The starting design is a nanobody directed at a plasmid stabilization protein from Methanotrichaceae. It sits mainly against the target's helices, with CDR2 making most of the contacts.

Target sequence: MGTRFEILINKSPQKTLNKLKDKDEKVAKIISDHIIKLEDDPYTPRSGTDIDHIKGSKPPGYRLRIGAQIRVEYNINSFNQTVTITRIHLTKRRKSDYKK

Starting nanobody: QVQLVESGGGLVQAGDSLRLSCAASGRTDSIRTMGWFRQAPGKERERVASIHVALRFPDYADSVKGRFTISRDNAKRTLYLQMNTLKPEDTAVYYCAAFLRGGGDYWGQGTQVTVSS

Structure prediction before any mutation:
């Protein structure tokens, strides 16, 4: 089975994912499953998610929104076809997050 | 290509622990997933545990969850399976497998684990 993009993960989000594996395995699995899907298509959001550009980031980055609270930030290098995970965090819920 | 060599199998009693090792060599930098599979006589091969290499995220079959732990030493290119609270139904030949990003898979020769009551 071939994939289009190689996943790379920076040290900080790796630590976040490791902590989540211990604290909340269900959330860690949701995050991991969605990151793995970026191997196939890091541009198009899947059902229950959204993808937007991170304002002001250098280099330009992307944010995968998974439900109301989960955010995965990443860069795409289309030349060598890599997706680098730069941040994983849970945000506080807002009313606008619930409307979609 | 990739070569995988398992070790650590043996004969133990129910309740004992064993640690399996799988040494990987060759062109290992394209490995996407590694895992442990097992096959008892007359049964289909089944996945025991796997780990996504980049995310270091493990996944377990229900029958071993909480008893077995998969881990990988990236520097030594070695995959481990810590098997605790072994039961007679864990008796099988255990295989190490590696799955490449571009497709394709490699398997070890297997190591026998026998758990007596």
């Amino acid at each position: 089975m071939g994939t289009r993009f190689e996943i790379l993960i920076n040290k900080s989000p790796q630590k976040t994912l490791n902590k989540l594996k211990d604290k909340d395995e269900k959330v860690a699995k949701i995050i991991s499953d969605h990151i793995i899907k970026l191997e196939d298509d890091p541009y198009t959001p899947r059902s229950g998610t959204d993808i937007d550009h991170i304002k002001g980031s250098k280099p330009p980055g992307y944010r995968l929104r998974i439900g109301a609270q989960i955010r995965v930030e990443y860069n795409i290098n289309s030349f060598n076809q890599t997706v680098t995970i730069t941040r994983i965090h849970l945000t506080k819920r807002r009313k606008s997050d619930y409307k979609k | 290509q990739v070569q995988l060599v398992e070790s650590g199998g043996g004969l133990v009693q129910a309740g004992d622990s064993l640690r399996l090792s799988c040494a990987a060599s060759g062109r290992t930098d394209s490995i996407r997933t590694m895992g442990w599979f097992r096959q008892a006589p007359g049964k289909e091969r089944e996945r025991v545990a796997s780990i996504h290499v980049a995310l270091r995220f493990p996944d377990y079959a229900d029958s071993v969850k909480g008893r077995f732990t998969i881990s990988r030493d990236n520097a030594k290119r070695t995959l481990y399976l810590q098997m605790n609270t072994l039961k007679p139904e864990d008796t099988a030949v255990y295989y190490c497998a590696a799955f490449l990003r571009g497709g394709g898979d490699y398997w070890g020769q297997g190591t026998q684990v026998t758990v007596s009551s």

Residues are numbered sequentially along each chain, not by an antibody scheme. In CDR2, Leu55 lies against the target's Leu17, Ser32, Ile35 and Ile36, with His52, Arg56 and Phe57 making contacts around it. Arg32 of CDR1 forms a salt bridge with the target's Glu39, Arg101 of CDR3 with Glu6, and framework Lys65 with Glu25.

All structures and effects here are computed, derived by comparing predicted interfaces rather than by measurement. Each variant carries one swap and is compared with the template, the best design up to that point.

The binder's Phe57 rests on the target's Lys21, Ala28, Lys29 and Ser32. What is the net effect on binding of F57Y?

Prediction: A net loss. The variant has no reliable modelled position on the target. Tyrosine adds only a hydroxyl, so this spot may have little tolerance for a polar tip on a rigid ring.

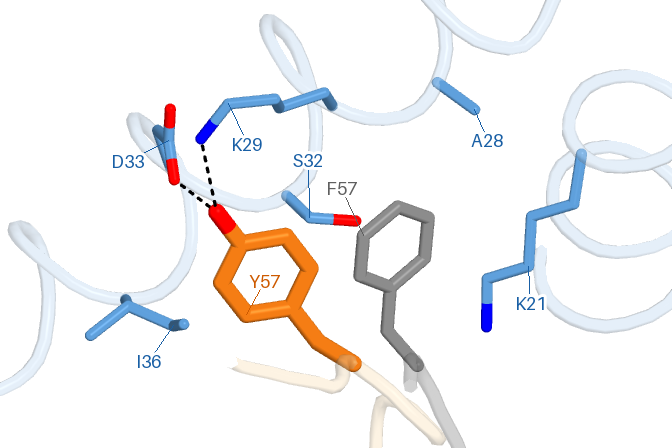
F57Y near the target's Lys21, Ala28, Lys29 and Ser32, with the old side chain gray, the new one orange and target residues blue. In every panel, a dashed line is a polar contact in that particular model; the description keeps to bonds found in a majority of the models.

In CDR3, Arg101 packs against the target's Glu6, forms a salt bridge with it, and makes a backbone hydrogen bond with Thr3. How does binding shift, if at all, with R101M?

Prediction: It hardly shifts, and the template stays. Methionine gives up the salt bridge and hydrogen bond but still lies against Glu6, suggesting that a long side chain can serve here without a charge.

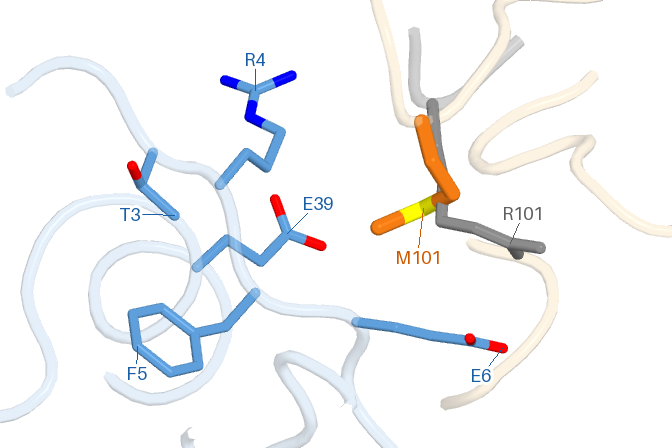
R101M with the target's Thr3, Glu6 and nearby residues.

Back in CDR2, Phe57 still covers the target's Lys21, Ala28, Lys29 and Ser32. Does the F57M variant retain less affinity than the template?

Prediction: No, it holds much more, and becomes the template. Met57 keeps Lys21, Ala28 and Ser32 but leaves Lys29, while the binder's Arg32 now touches Thr3. A flexible nonpolar chain may settle more easily in this version of the loop, though the contacts alone do not explain so large a gain.

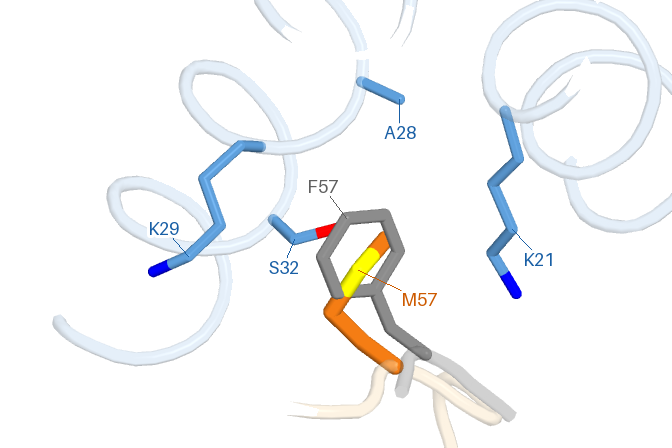
F57M among the target's Lys21, Ala28, Lys29 and Ser32.

The binder's Arg101 continues to hydrogen-bond with the target's Thr3 and to pack and pair with Glu6. What does R101K do to binding overall?

Prediction: Essentially no net effect, so arginine stays. Lysine reproduces all these contacts, as seems reasonable for another long, positive side chain.

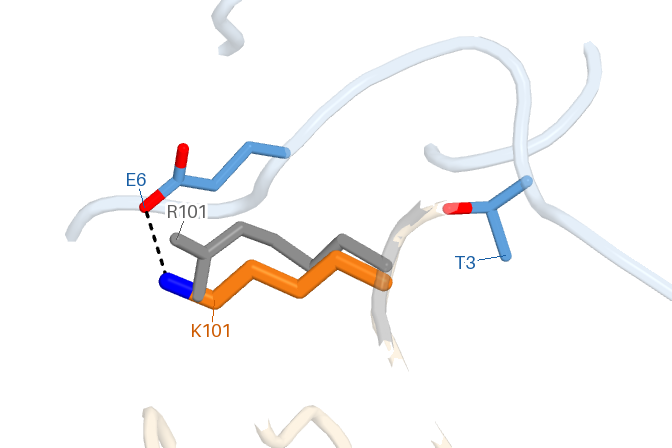
R101K beside the target's Thr3 and Glu6.

In CDR1, Arg32 touches the target's Thr3 and Glu39 and forms a salt bridge with the latter. Does binding move with R32Y?

Prediction: It shifts sharply downward, and the complex can no longer be modelled with confidence. Tyrosine is bulky and uncharged, so the likely cost is the charge pairing with Glu39.

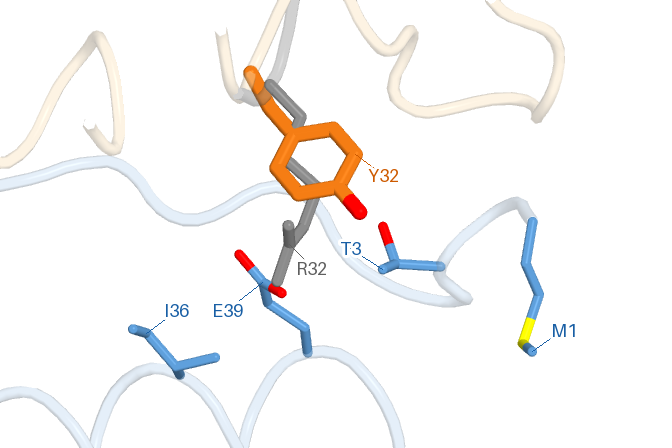
R32Y laid onto the earlier design's pose, near the target's Thr3, Ile36 and Glu39.

The small Ala54 of CDR2 now rests against Ile7, on a target strand. Is affinity lower with A54E?

Prediction: Yes, it is lower. Glu54 trades Ile7 for Leu8 and Ile9 and hydrogen-bonds to the Ile9 backbone, while the binder's Leu55 also reaches Ile9. These additions may not repay the cost of placing a charge among nonpolar residues.

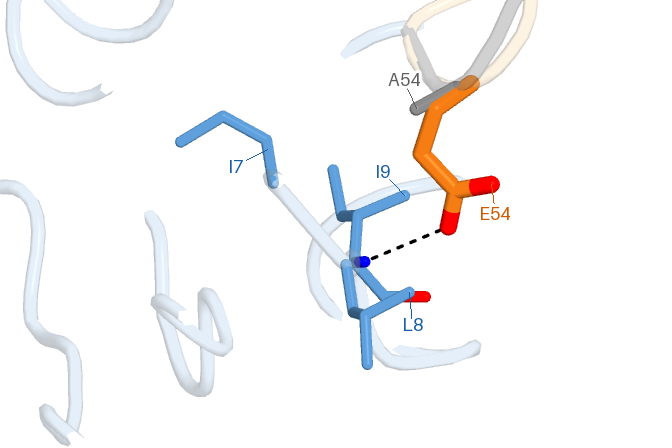
A54E beside the target's Ile7, Leu8 and Ile9.

The binder's Arg56 lies against the target's Gln14 and makes a backbone hydrogen bond with Lys21. What is the net effect of reversing its charge with R56D?

Prediction: A net gain in binding, and Asp56 joins Met57 in the template. It lets go of Gln14, keeps the hydrogen bond and adds a salt bridge with Lys21, while the binder's Leu55 picks up Ile9. Replacing a positive charge near that lysine with a negative one probably turns repulsion into attraction.

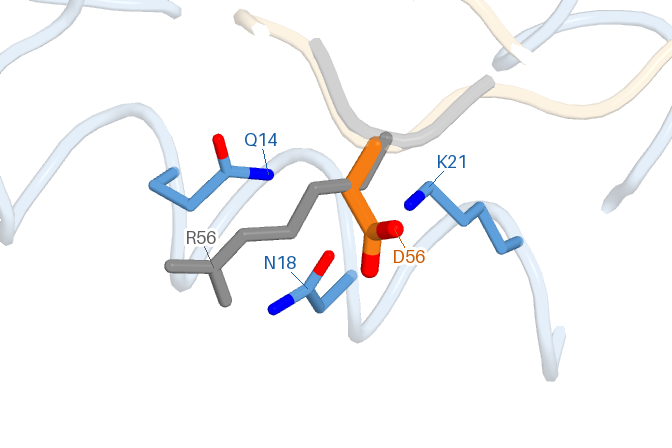
R56D with the target's Gln14, Asn18 and Lys21.

In this template, Met57 contacts the target's Leu17, Lys21, Ala28 and Ser32. How does binding respond when M57F restores the original ring?

Prediction: It barely moves, and methionine stays. Phe57 covers the same residues plus Lys29, but the binder loses Leu55's backbone hydrogen bond to Lys21, Asp56's salt bridge and Asp59's packing on Lys29. The changes may cancel, and methionine's earlier advantage seems to depend on the surrounding loop.

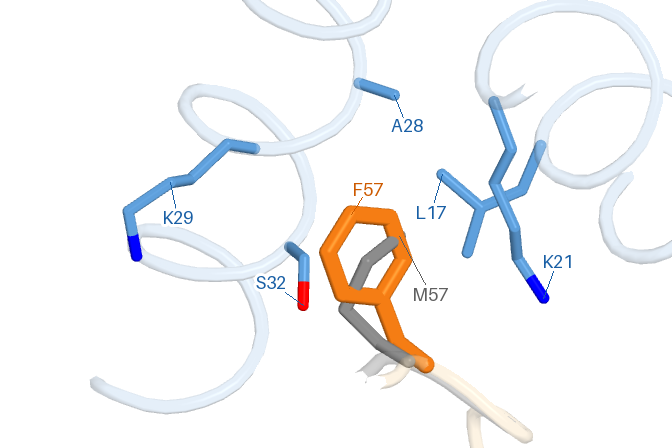
M57F among the target's Leu17, Lys21, Ala28, Lys29 and Ser32.

Further along CDR2, Asp59 lies against the target's Lys29 and forms a salt bridge with it. Does the D59Y variant retain less affinity than the template?

Prediction: Yes, far less. No dependable binding arrangement emerges. A ring could lie along the lysine's chain, but it cannot offer the negative charge that this site appears to need.

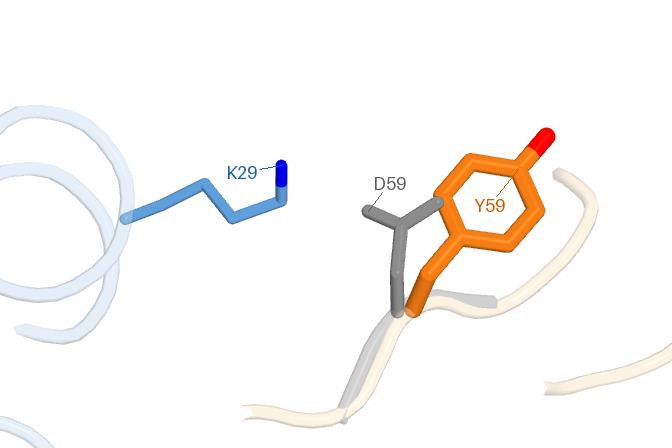
D59Y laid onto the earlier design's pose, beside the target's Lys29.

The binder's Pro58 only grazes the target's Lys29. What is the net effect on binding of P58K?

Prediction: A large net loss. Lys58 finds no lasting partner, and three neighbours lose contacts: Leu55 with Ile9, Asp56 its salt bridge with Lys21, and Met57 with Ala28. Proline restricts the backbone, so it probably holds CDR2 in shape while hardly touching the target itself.

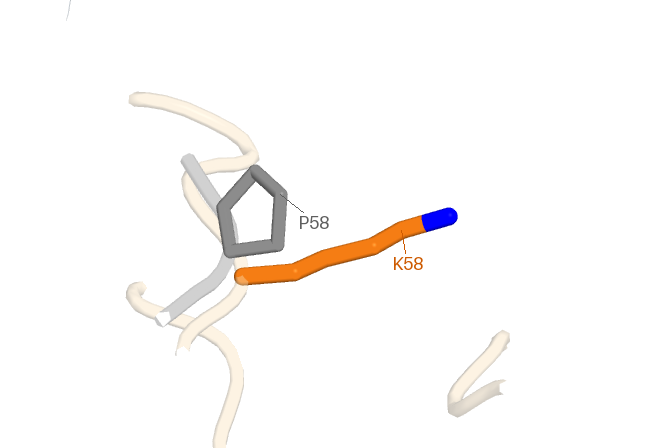
P58K, with no target residue close enough to be drawn.

The binder's Asp56 holds the target's Lys21 through a salt bridge and a backbone hydrogen bond. Which way, if any, does D56Y shift binding?

Prediction: It shifts steeply downward. Tyr56 keeps the hydrogen bond and touches Gln14, but the salt bridge goes, as does the contact between the binder's Ala54 and Ile7. Like arginine, tyrosine reaches Gln14, yet a short acidic side chain beside Lys21 appears to be worth more.

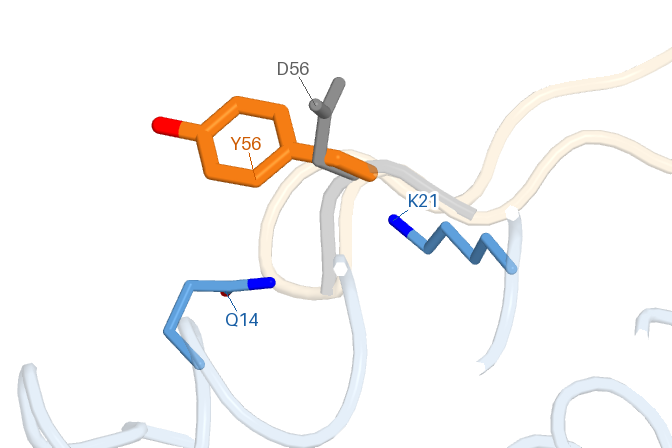
D56Y between the target's Gln14 and Lys21.

His52 of CDR2 leans on the target's Ile36 and hydrogen-bonds to Glu39. Does H52Y leave the binder with less affinity?

Prediction: No, it holds more, and Tyr52 enters the template. It keeps both interactions and adds packing against Ile7 and Glu39. The binder's Leu55 gives up Ile36 and its backbone hydrogen bond to Lys21, but the larger ring probably compensates by spanning two isoleucines while still offering Glu39 a polar partner.

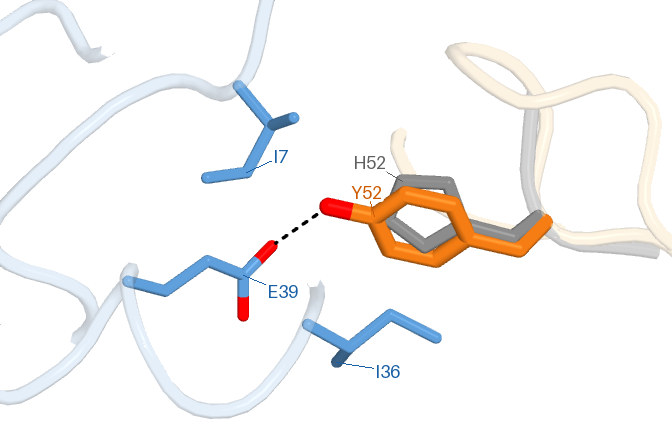
H52Y with the target's Ile7, Ile36 and Glu39.

The binder's Arg101 still packs against the target's Glu6 and pairs with its charge. What is the net effect of removing the side chain with R101G?

Prediction: A large net loss in binding. Gly101 has no consistent contact with the target, although the binder's Leu55 regains its hydrogen bond to Lys21. Since methionine and lysine were tolerated in earlier templates, the loss probably reflects missing packing or a looser CDR3 more than missing charge.

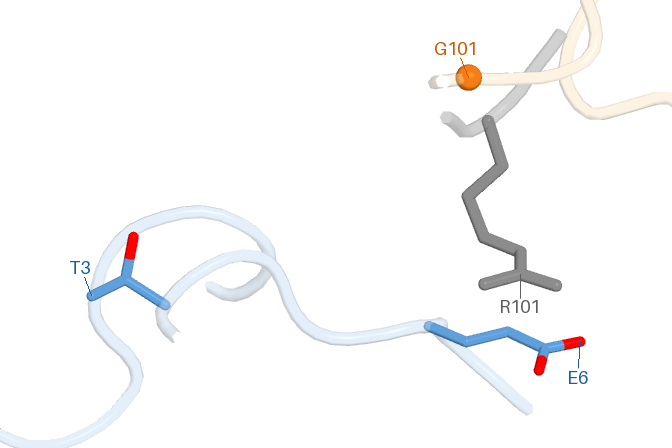
R101G near the target's Thr3 and Glu6.

The binder's Tyr52 spans the target's Ile7, Ile36 and Glu39, with a hydrogen bond to the last. How does binding shift, if at all, with Y52A?

Prediction: It shifts far downward, leaving the variant's placement uncertain. Alanine likely falls short of the isoleucines, and it lacks the hydrogen-bonding group that both histidine and tyrosine offer Glu39.

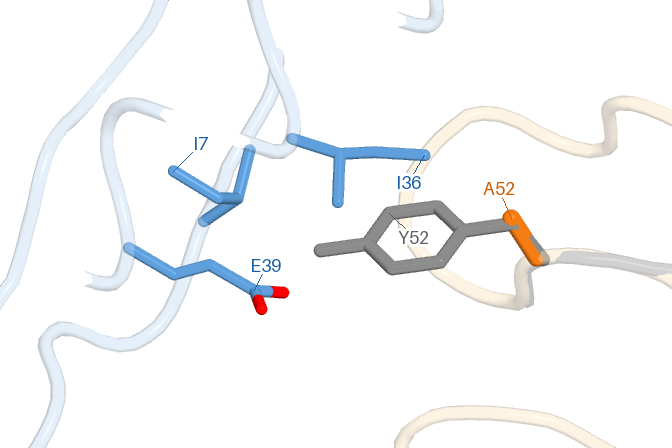
Y52A near the target's Ile7, Ile36 and Glu39.

The binder's Asp59 keeps its packing and salt bridge with the target's Lys29. Is less affinity retained with D59P?

Prediction: Yes, much less, and no trustworthy complex is modelled. Proline may distort the backbone, but it also shares tyrosine's lack of a negative charge, the simplest explanation for both results.

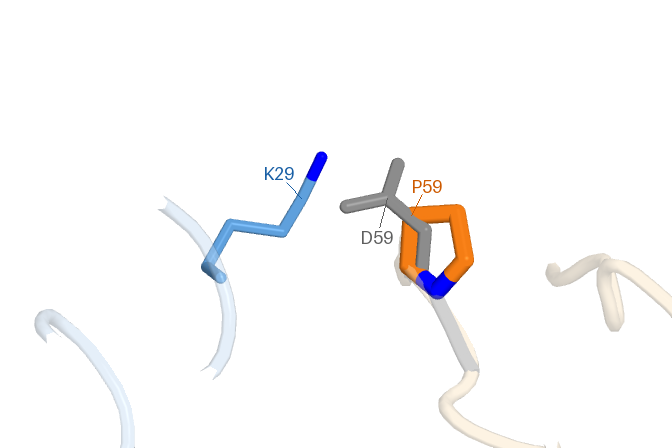
D59P laid onto the earlier design's pose, beside the target's Lys29.

Leu55 of CDR2 nestles among the target's Ile9, Leu17, Ser32 and Ile35, with a backbone hydrogen bond to Gln14. What does L55D do to binding overall?

Prediction: A large net loss, with no convincing fit to the target. Aspartate would presumably have to shed water to enter this largely hydrophobic patch, with no opposite charge to meet it. The residue that suits position 56 fares very differently one step away.

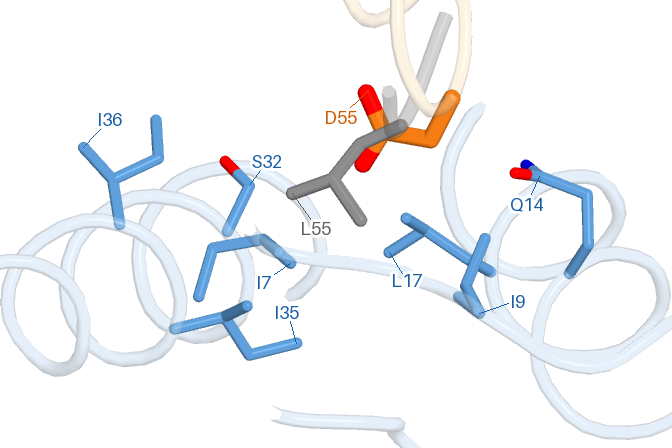
L55D laid onto the earlier design's pose, among the target's Ile9, Gln14, Leu17, Ser32 and Ile35.

Asp59 remains paired with the target's Lys29 in a template that now carries Tyr52. Does binding shift when D59Y is made in this setting?

Prediction: It shifts strongly downward, again without a reliable pose. The added packing at position 52 apparently cannot make up for losing the salt bridge to Lys29.

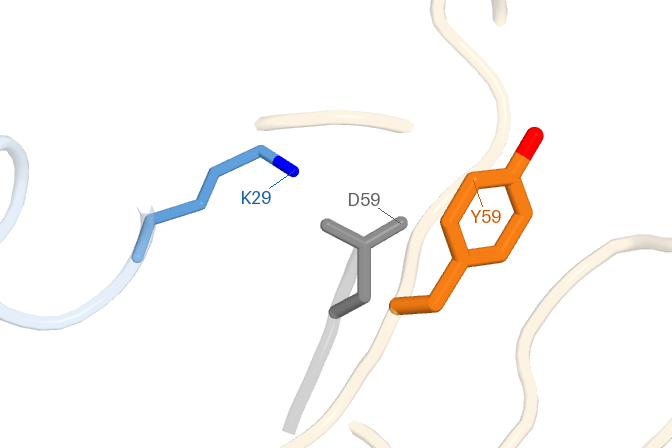
D59Y beside the target's Lys29.

The binder's Arg32 lies against the target's Glu39 and forms a salt bridge with it. Does the R32Q variant retain less affinity than the template?

Prediction: Yes, far less, and its position on the target is unresolved. Glutamine is polar and flexible but neutral. Taken with tyrosine, it suggests that the ability to hydrogen-bond is not enough here.

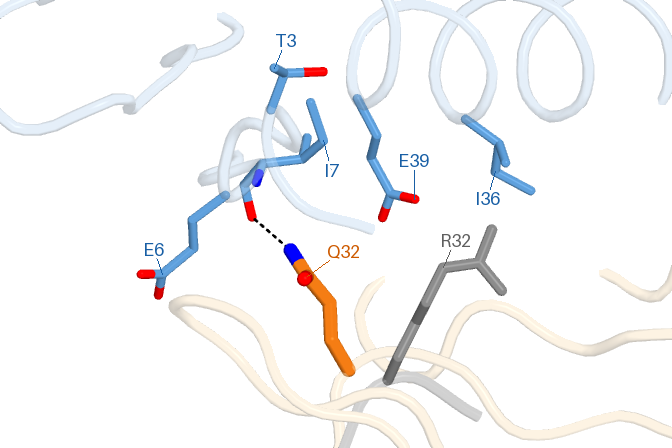
R32Q with the target's Glu39 and nearby Thr3, Glu6, Ile7 and Ile36.

The same Arg32, packed and paired with the target's Glu39, can also be swapped for lysine. What is the net effect on binding of R32K?

Prediction: A net loss, though milder than with the neutral swaps. Lys32 keeps the salt bridge but no longer packs against Glu39. Positive charge seems to be the main requirement, with arginine's broad, flat end supplying useful extra contact.

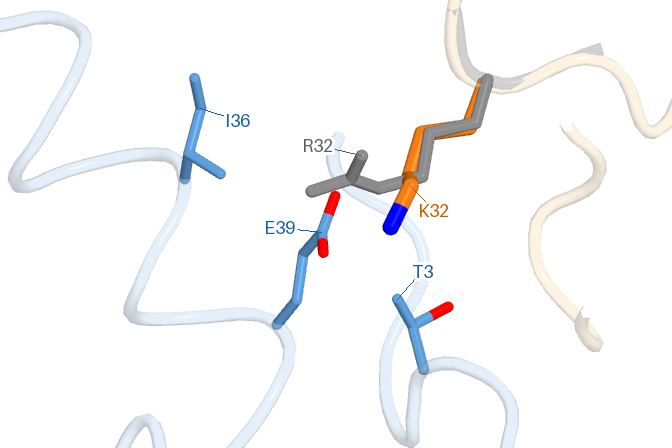
R32K near the target's Thr3, Ile36 and Glu39.

The best design overall carries F57M, R56D and H52Y, all in CDR2. It is predicted to bind far better than the starting nanobody, and its interface is modelled with confidence.

Final nanobody: QVQLVESGGGLVQAGDSLRLSCAASGRTDSIRTMGWFRQAPGKERERVASIYVALDMPDYADSVKGRFTISRDNAKRTLYLQMNTLKPEDTAVYYCAAFLRGGGDYWGQGTQVTVSS

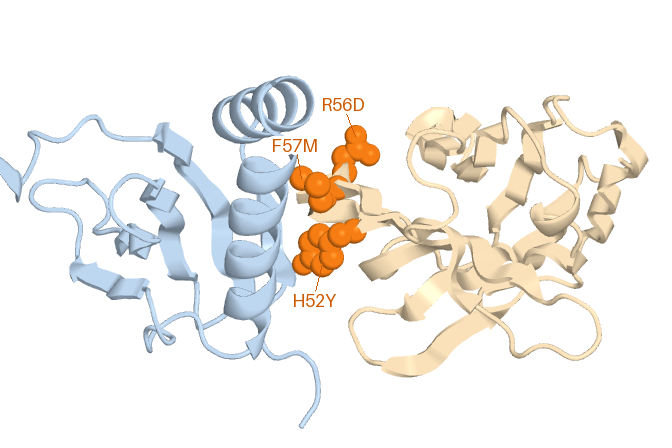
The whole final complex, with the target pale blue, the binder pale orange and the side chains that differ from the start as orange spheres.

For this target, the predictions favor a nonpolar core surrounded by well-matched charges. At the centre, the binder's Leu55 fills the patch formed by the target's Ile9, Leu17 and Ile35. Beside it, position 57 suits a nonpolar side chain, with methionine and phenylalanine about equal once Asp56 is present. Position 52 does best with tyrosine, which covers the target's Ile7 and Ile36 and hydrogen-bonds to Glu39. A small Ala54 suits Ile7, and Pro58 is worth keeping, probably for the loop's shape.

Around that core, the predictions favor Arg32 against the target's Glu39, Asp59 against Lys29 and Asp56 near Lys21. The Asp56 salt bridge is the least certain of these pairings, since the final model shows only the backbone hydrogen bond there. Position 101 appears to need a long side chain against the target's Glu6, whether charged or not.

The changes the predictions disfavor are acidic residues at binder positions 54 and 55, tyrosine at 56 or 57, lysine at 58, removal of the charge at 32 or 59, and cutting back the side chain at 52 or 101.